# Fitting a minibinder to ribosome-binding factor A

Ribosome-binding factor A from Ureaplasma poses a mixed chemical problem. One of its helices exposes aromatic and aliphatic side chains among charged ones, beside a patch of strands and an acidic loop. A binder must cover oily surface while accommodating neighbors that prefer water.

Target: MANEVRVARLESLIKDVINNALANEINDKIAKLARVTAVRLSNDLSVAKIFLDAHKRESMLKVLENVNKVSGLLRSKLAAEWTSYKVPELRFVIDETIDYANHIDELFKKIKQQEN

Starting binder, 63 residues: MSVPEQRREIERLAKIIRSPELRRELMELADKIVESAKFSESMLLEKILVKLREFKAMVEANQ

This is the structural model for those sequences.
């Protein structure tokens, strides 16, 4: 229980720090398009999987590529606020959940229109 | 409810959709979520279930 609360708090910290850094603390215009939607920290706190969304789906691979180029800077920003033993490795991935959620919404709009 | 149970319930409720094509599209989407969205599959299937239940209620209110 305490471990789960600590992990959740650290995940929230990572999310806040990385989102702020993307918006305000990096110069890469393409990487700044990214938003962190979720963070999943490993139990030993060594790896943080960071899920990214972007405003345009067609740009997601380019956005991920550019975020990876600034990952060292992002990790440095996290290190400045990190209070645990080691700063986790940051592993950036594309969050496909939003694409599926949008597809569900669009399909049900079609169902309601076509069968009502 | 487990993911397999969610999938079965989606198939059961999907029968209220008259169009075979729209029913097929829904089941294909559900199956793709199970295969591809390991992080969020249960949440996404629950979203489909909520939408199906809302649609069922709307159909019944129009009768």

All structures and binding outcomes here are predictions from a modeled interface, not measurements. Each design alters the running best, initially the starting binder.

## Helix 3 and the loop before it

Q: Binder L44 packs against target T97, Y100, A101 and I104, while binder K51 salt-bridges target D105 and touches F108. Is the binder predicted to be worse after L44M/K51F than the running best?

A: Yes, it is predicted to bind worse, and both changes are dropped. M44 keeps only target Y100 and I104; the new phenylalanine meets target F108, I111 and K112. Binder S40 loses its hydrogen bond to target T97. Reduced packing at 44 may contribute, but neither change is isolated.

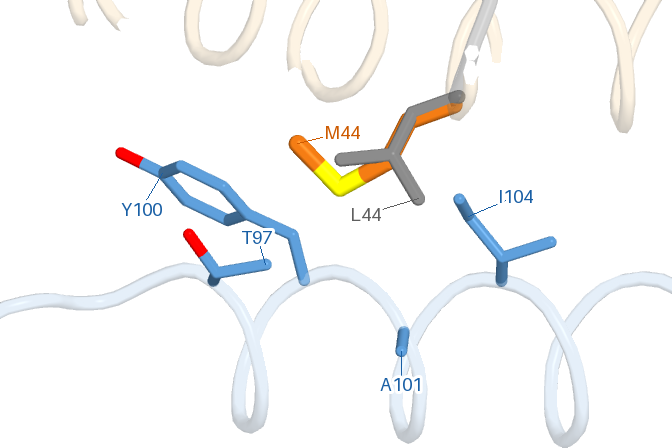
L44M near target T97, Y100, A101 and I104, with the old side chain overlaid in gray, the new one orange and target residues blue. Dashes in these pictures mark polar contacts in a single prediction; the discussion ignores those that don't recur across predictions.

Q: Binder L26 touches target L107 and F108; binder K38, in the loop, has no steady partner. Would L26P/K38M be expected to bind less well than the running best?

A: No, it is expected to bind better and becomes the running best. P26 retains target L107, and M38 lies against target F51, E96, T97 and Y100. Methionine's flexible, nonpolar chain plausibly suits those aromatic rings, though proline may share the credit.

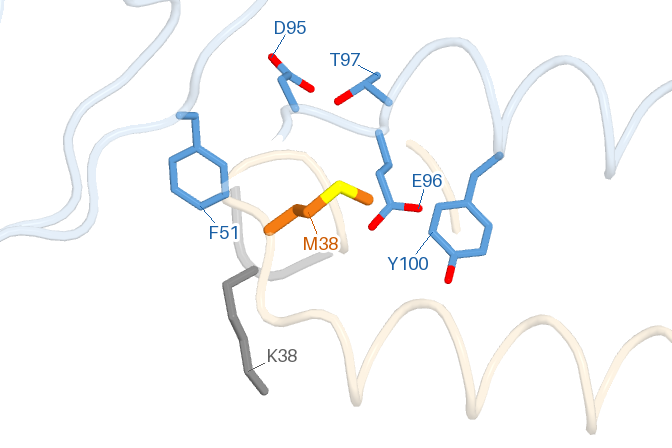
K38M overlaid beside target F51, E96, T97 and Y100.

Q: K51N replaces the binder lysine that pairs with target D105 and rests on F108. Is this variant likely to gain or lose predicted affinity?

A: Likely neither; predicted affinity holds, and K51 stays. N51 still touches target F108 but forms no salt bridge, suggesting that this charge pair adds little.

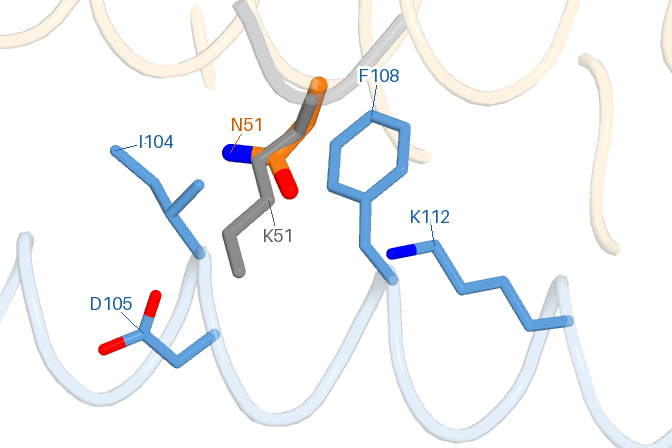
K51N beside target D105 and F108.

## Helix 2 and its neighbors

Q: Binder E25 touches target L107 and salt-bridges K110; binder I33 rests on target Y100. Is E25G/I33V predicted to be harmful or helpful?

A: Very harmful, apparently, and it is discarded. The model finds no reliable placement, so contacts cannot explain the loss. Glycine may loosen helix 2, and valine offers less packing surface.

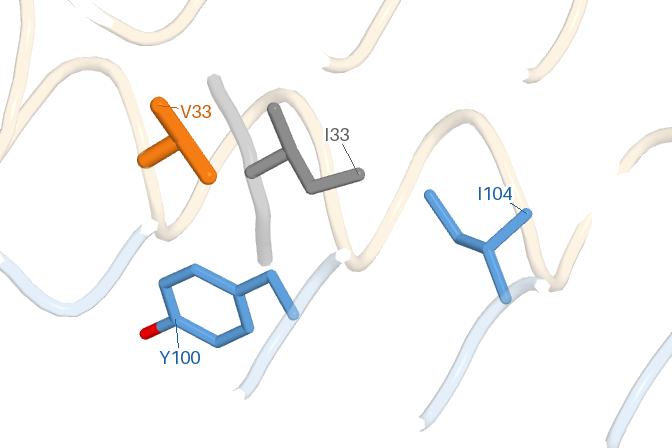
I33V beside target Y100 and I104.

Q: Binder L29 sits against target Y100, H103 and I104. Is the binder predicted to be worse after L29T?

A: Yes, its predicted binding is far worse, so L29 stays. The bound arrangement becomes uncertain. Threonine is shorter, more polar and less suited to helices, so it probably fills this hydrophobic site poorly.

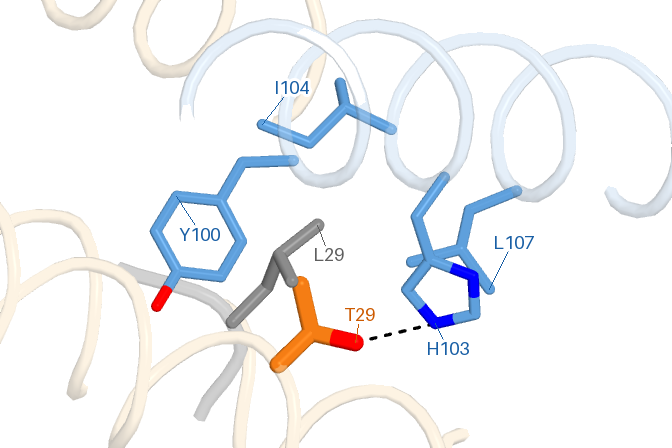
L29T beside target Y100, H103 and I104.

Q: Binder L22 contacts target K110, I111 and Q114; binder M38 contacts target F51, E96, T97 and Y100. Would L22R/M38P be expected to bind less well?

A: Yes, less well in the prediction, and neither change is kept. R22 still meets target K110 and I111 and hydrogen-bonds to Q114, but P38 has no lasting contact. Binder E25 also loses its salt bridge. The vacated loop site and a positive charge near target K110 are both possible causes.

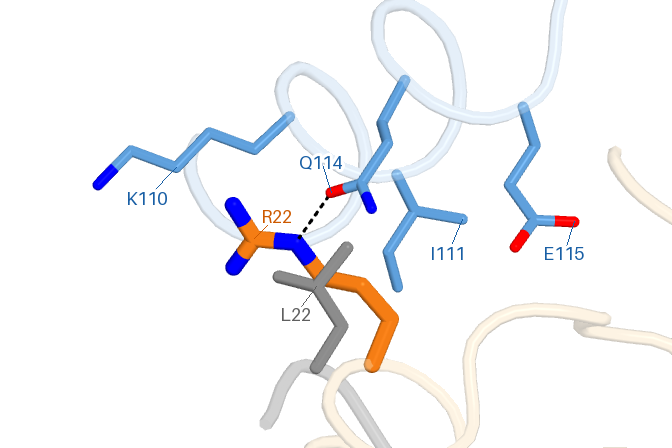
L22R beside target K110, I111 and Q114.

Q: Binder L29 touches target Y100, H103 and I104; binder L52, on helix 3, touches target F108. Is L29V/L52R likely to gain or lose predicted affinity?

A: Likely to lose a great deal, and it is set aside. No dependable complex emerges. Valine, like threonine, may be too short at 29, while arginine may disturb hydrophobic packing at 52.

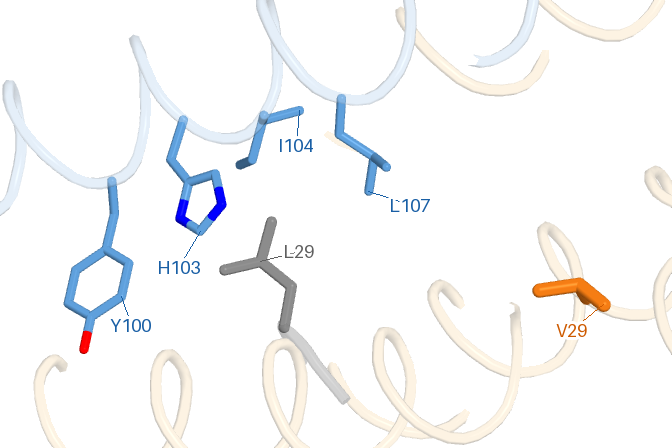
L29V laid onto the earlier pose, beside target Y100, H103 and I104.

Q: Binder I33 touches target Y100; binder K47, on helix 3, lies along target A101 and I104 and salt-bridges D105. Is I33G/K47A predicted to be harmful or helpful?

A: Strongly harmful, apparently; the running best stands. G33 only grazes target Y100, A47 only grazes target I104, and binder M38 loses target E96 and Y100. Removing so much side-chain surface probably outweighs the new backbone hydrogen bonds nearby.

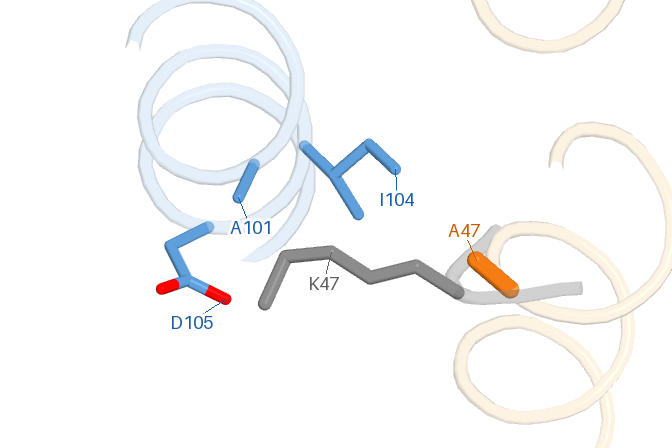
K47A beside target A101, I104 and D105.

Q: Binder E25 contacts target L107 and K110, and binder I33 contacts target Y100. Is the binder predicted to be worse after E25Y/I33M?

A: Yes, it is predicted to bind far worse and is dropped. The binder cannot be placed with confidence, leaving the cause, and each change's share, unexplained.

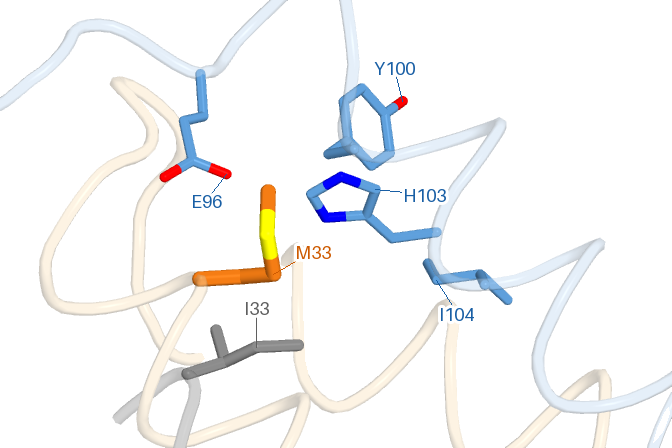
I33M beside target E96, Y100, H103 and I104.

Q: E25R reverses the charge of the binder residue that touches target L107 and pairs with K110. Would this variant be expected to bind less well?

A: No, about as well by prediction, and E25 stays. R25 still packs against target L107 despite the like charge of K110 nearby. Packing by the side chain's nonpolar stem may matter more than its charge.

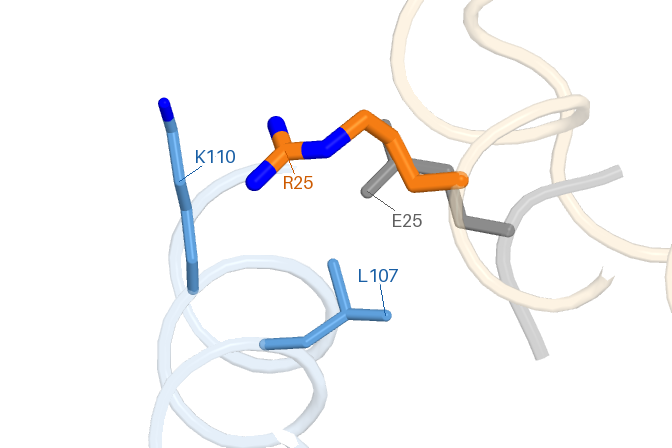
E25R beside target L107 and K110.

## Around target L107 and F108

Q: Binder P26, in helix 2, touches target L107. Is P26I likely to gain or lose predicted affinity?

A: Likely neither; predicted affinity holds, and proline remains. I26 reaches target I111 as well as L107 without evident benefit, suggesting that either nonpolar shape suffices.

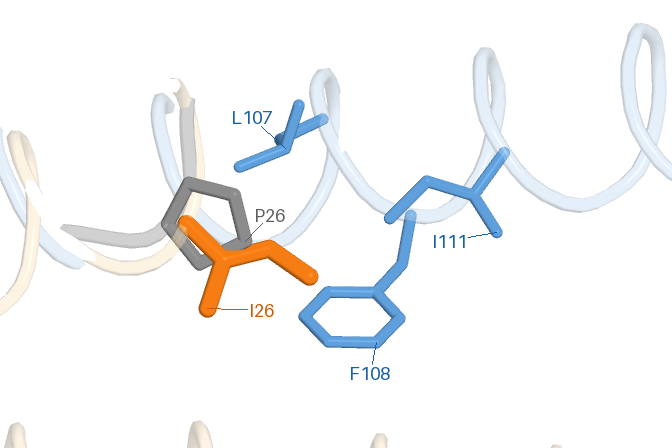
P26I beside target L107, F108 and I111.

Q: Binder I48, in helix 3, rests against target I104 and F108. Is I48M predicted to be harmful or helpful?

A: Neither, apparently, so I48 stays. M48 keeps both partners, probably because it supplies comparable hydrophobic surface.

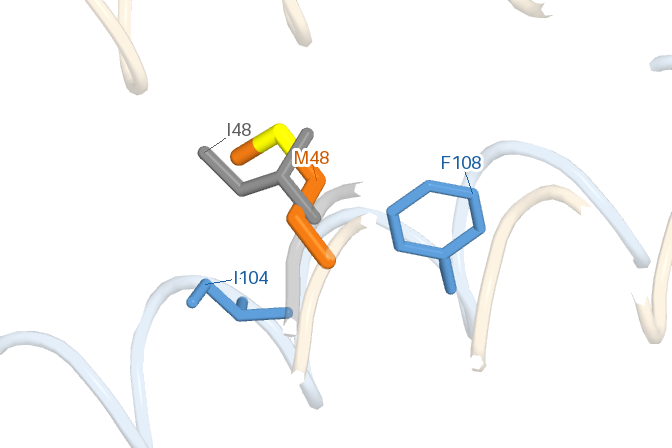
I48M beside target I104 and F108.

## The loops and adjoining helices

Q: Binder I33 touches target Y100; binder M38 touches target F51, E96, T97 and Y100. Is the binder predicted to be worse after I33F/M38H?

A: No, predicted binding is about the same, and the pair is not adopted. The binder shifts: F33 meets target E96, D99, Y100 and H103, while H38 touches target A38, F51 and T97, with backbone hydrogen bonds to R40 and T97. Losses elsewhere, including binder F39's contact with target A38, may offset these gains.

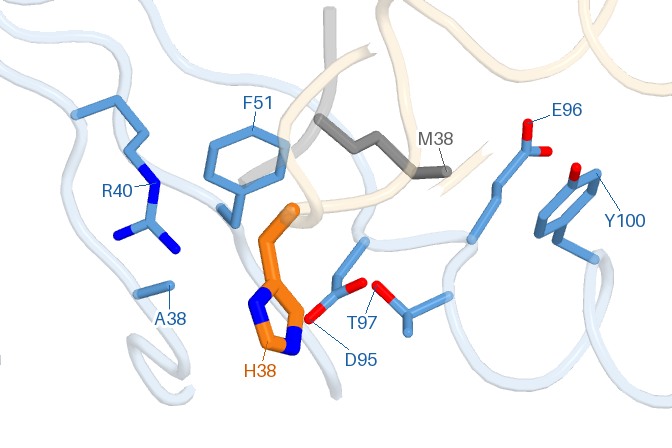
M38H beside target A38, R40, F51 and T97.

Q: Binder A37, in the loop, just brushes target K49 and F51. Would A37G be expected to bind less well?

A: No, it is expected to bind better and becomes the running best. G37 makes a backbone hydrogen bond to target K49; binder P26 gains target F108, and binder S36 gains target Y100. Glycine's backbone freedom plausibly lets the loop settle more favorably.

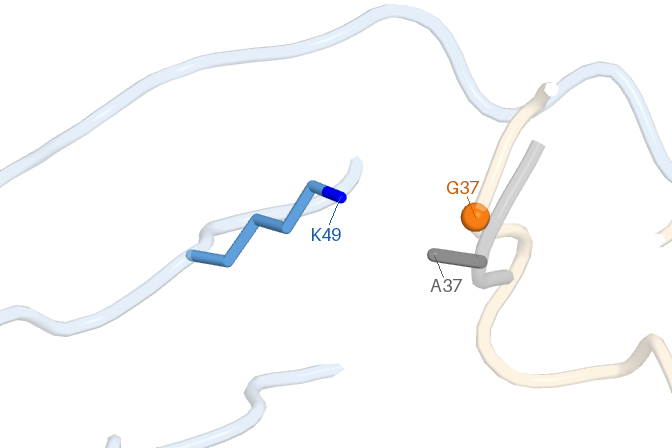
A37G beside target K49.

Q: Binder S19, in the loop before helix 2, has a backbone hydrogen bond to target E115. Is S19N likely to gain or lose predicted affinity?

A: Likely neither; predicted affinity holds, and S19 stays. N19 makes the same bond, which presumably depends little on the side chain.

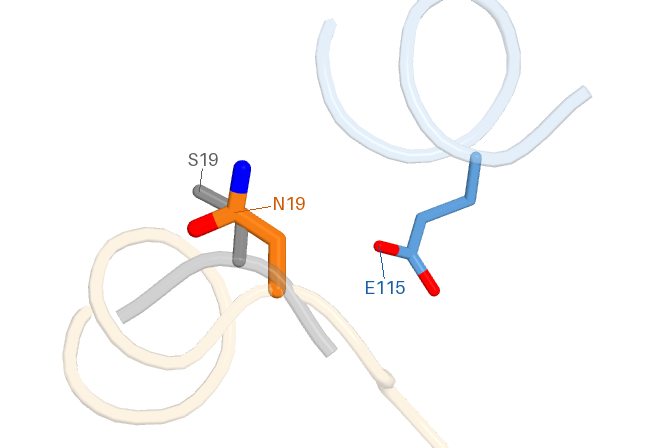
S19N beside target E115.

Q: Binder P26 touches target L107 and F108; binder K51 pairs with target D105 and touches F108. Is P26Q/K51F predicted to be harmful or helpful?

A: Very harmful, apparently, and both are dropped. Q26 keeps only target L107. The phenylalanine contacts target I104, D105 and F108, while binder I48 loses target F108. The ring may crowd this patch, though polar glutamine could also be responsible.

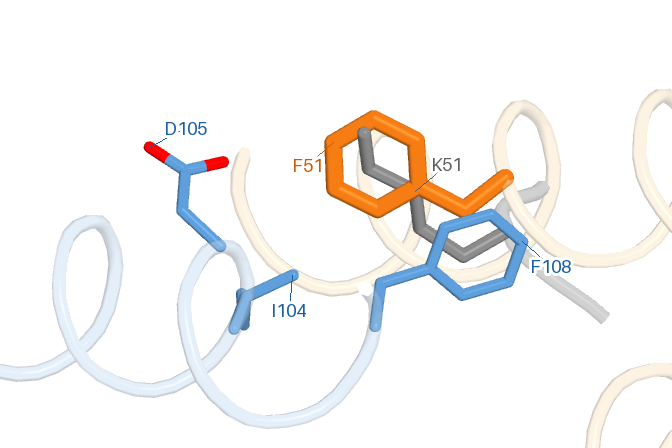
K51F beside target I104, D105 and F108.

Q: Binder E25 touches target L107 and salt-bridges K110; binder F39, in the loop, lies against target A38, R40, F51 and D95. Is the binder predicted to be worse after E25L/F39H?

A: No, it is predicted to bind better and becomes the running best. L25 keeps target L107 without the salt bridge. H39 preserves the ring's contacts and adds a hydrogen bond to target D95. Each plausibly suits its surroundings, but their contributions cannot be separated.

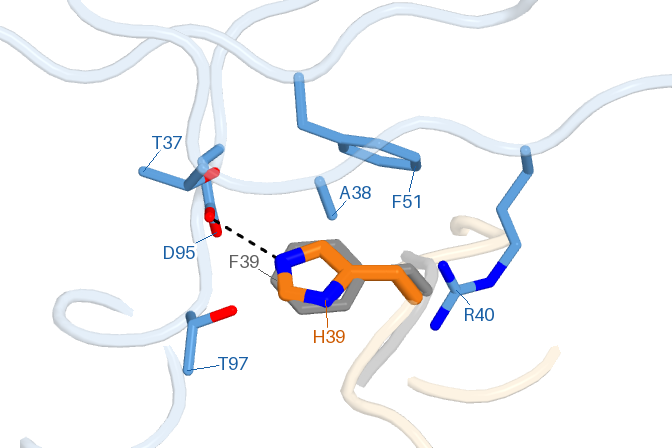
F39H beside target A38, R40, F51 and D95.

## The whole interface

The best design overall carries E25L/L26P/A37G/K38M/F39H. It is predicted to bind far better than the start, with a confidently modeled interface.

Final binder: MSVPEQRREIERLAKIIRSPELRRLPMELADKIVESGMHSESMLLEKILVKLREFKAMVEANQ

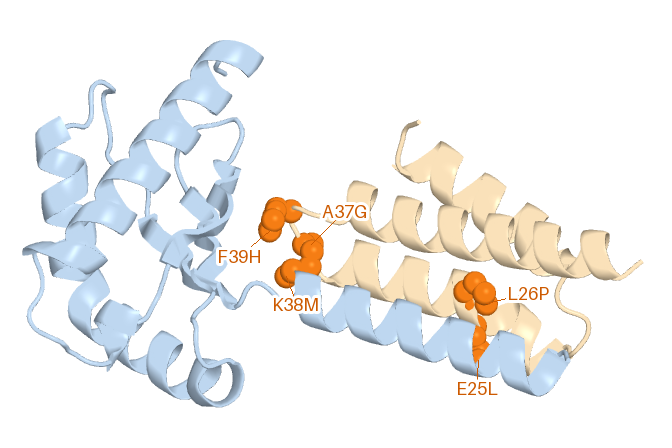
The final complex, with the target pale blue, the binder pale orange and changed side chains as orange spheres.

The predictions favor a hydrophobic face along target Y100, I104, L107, F108 and I111, supplied by binder positions 22, 25, 26, 29, 33, 44, 48, 52 and 55 and the stem of K47. Leucine at 29 has the clearest support, while 26 and 48 accept other nonpolar shapes. The salt bridges from binder 25 and 51 appear dispensable.

In the binder loop facing the target's strands, the predictions favor glycine at 37 and, on evidence from paired changes, methionine at 38 and a hydrogen-bonding ring at 39.

They disfavor short, branched residues at binder 29. Paired changes also counsel caution with arginine at 22 or 52, proline at 38, phenylalanine at 51, and trimming the side chains at 33 and 47.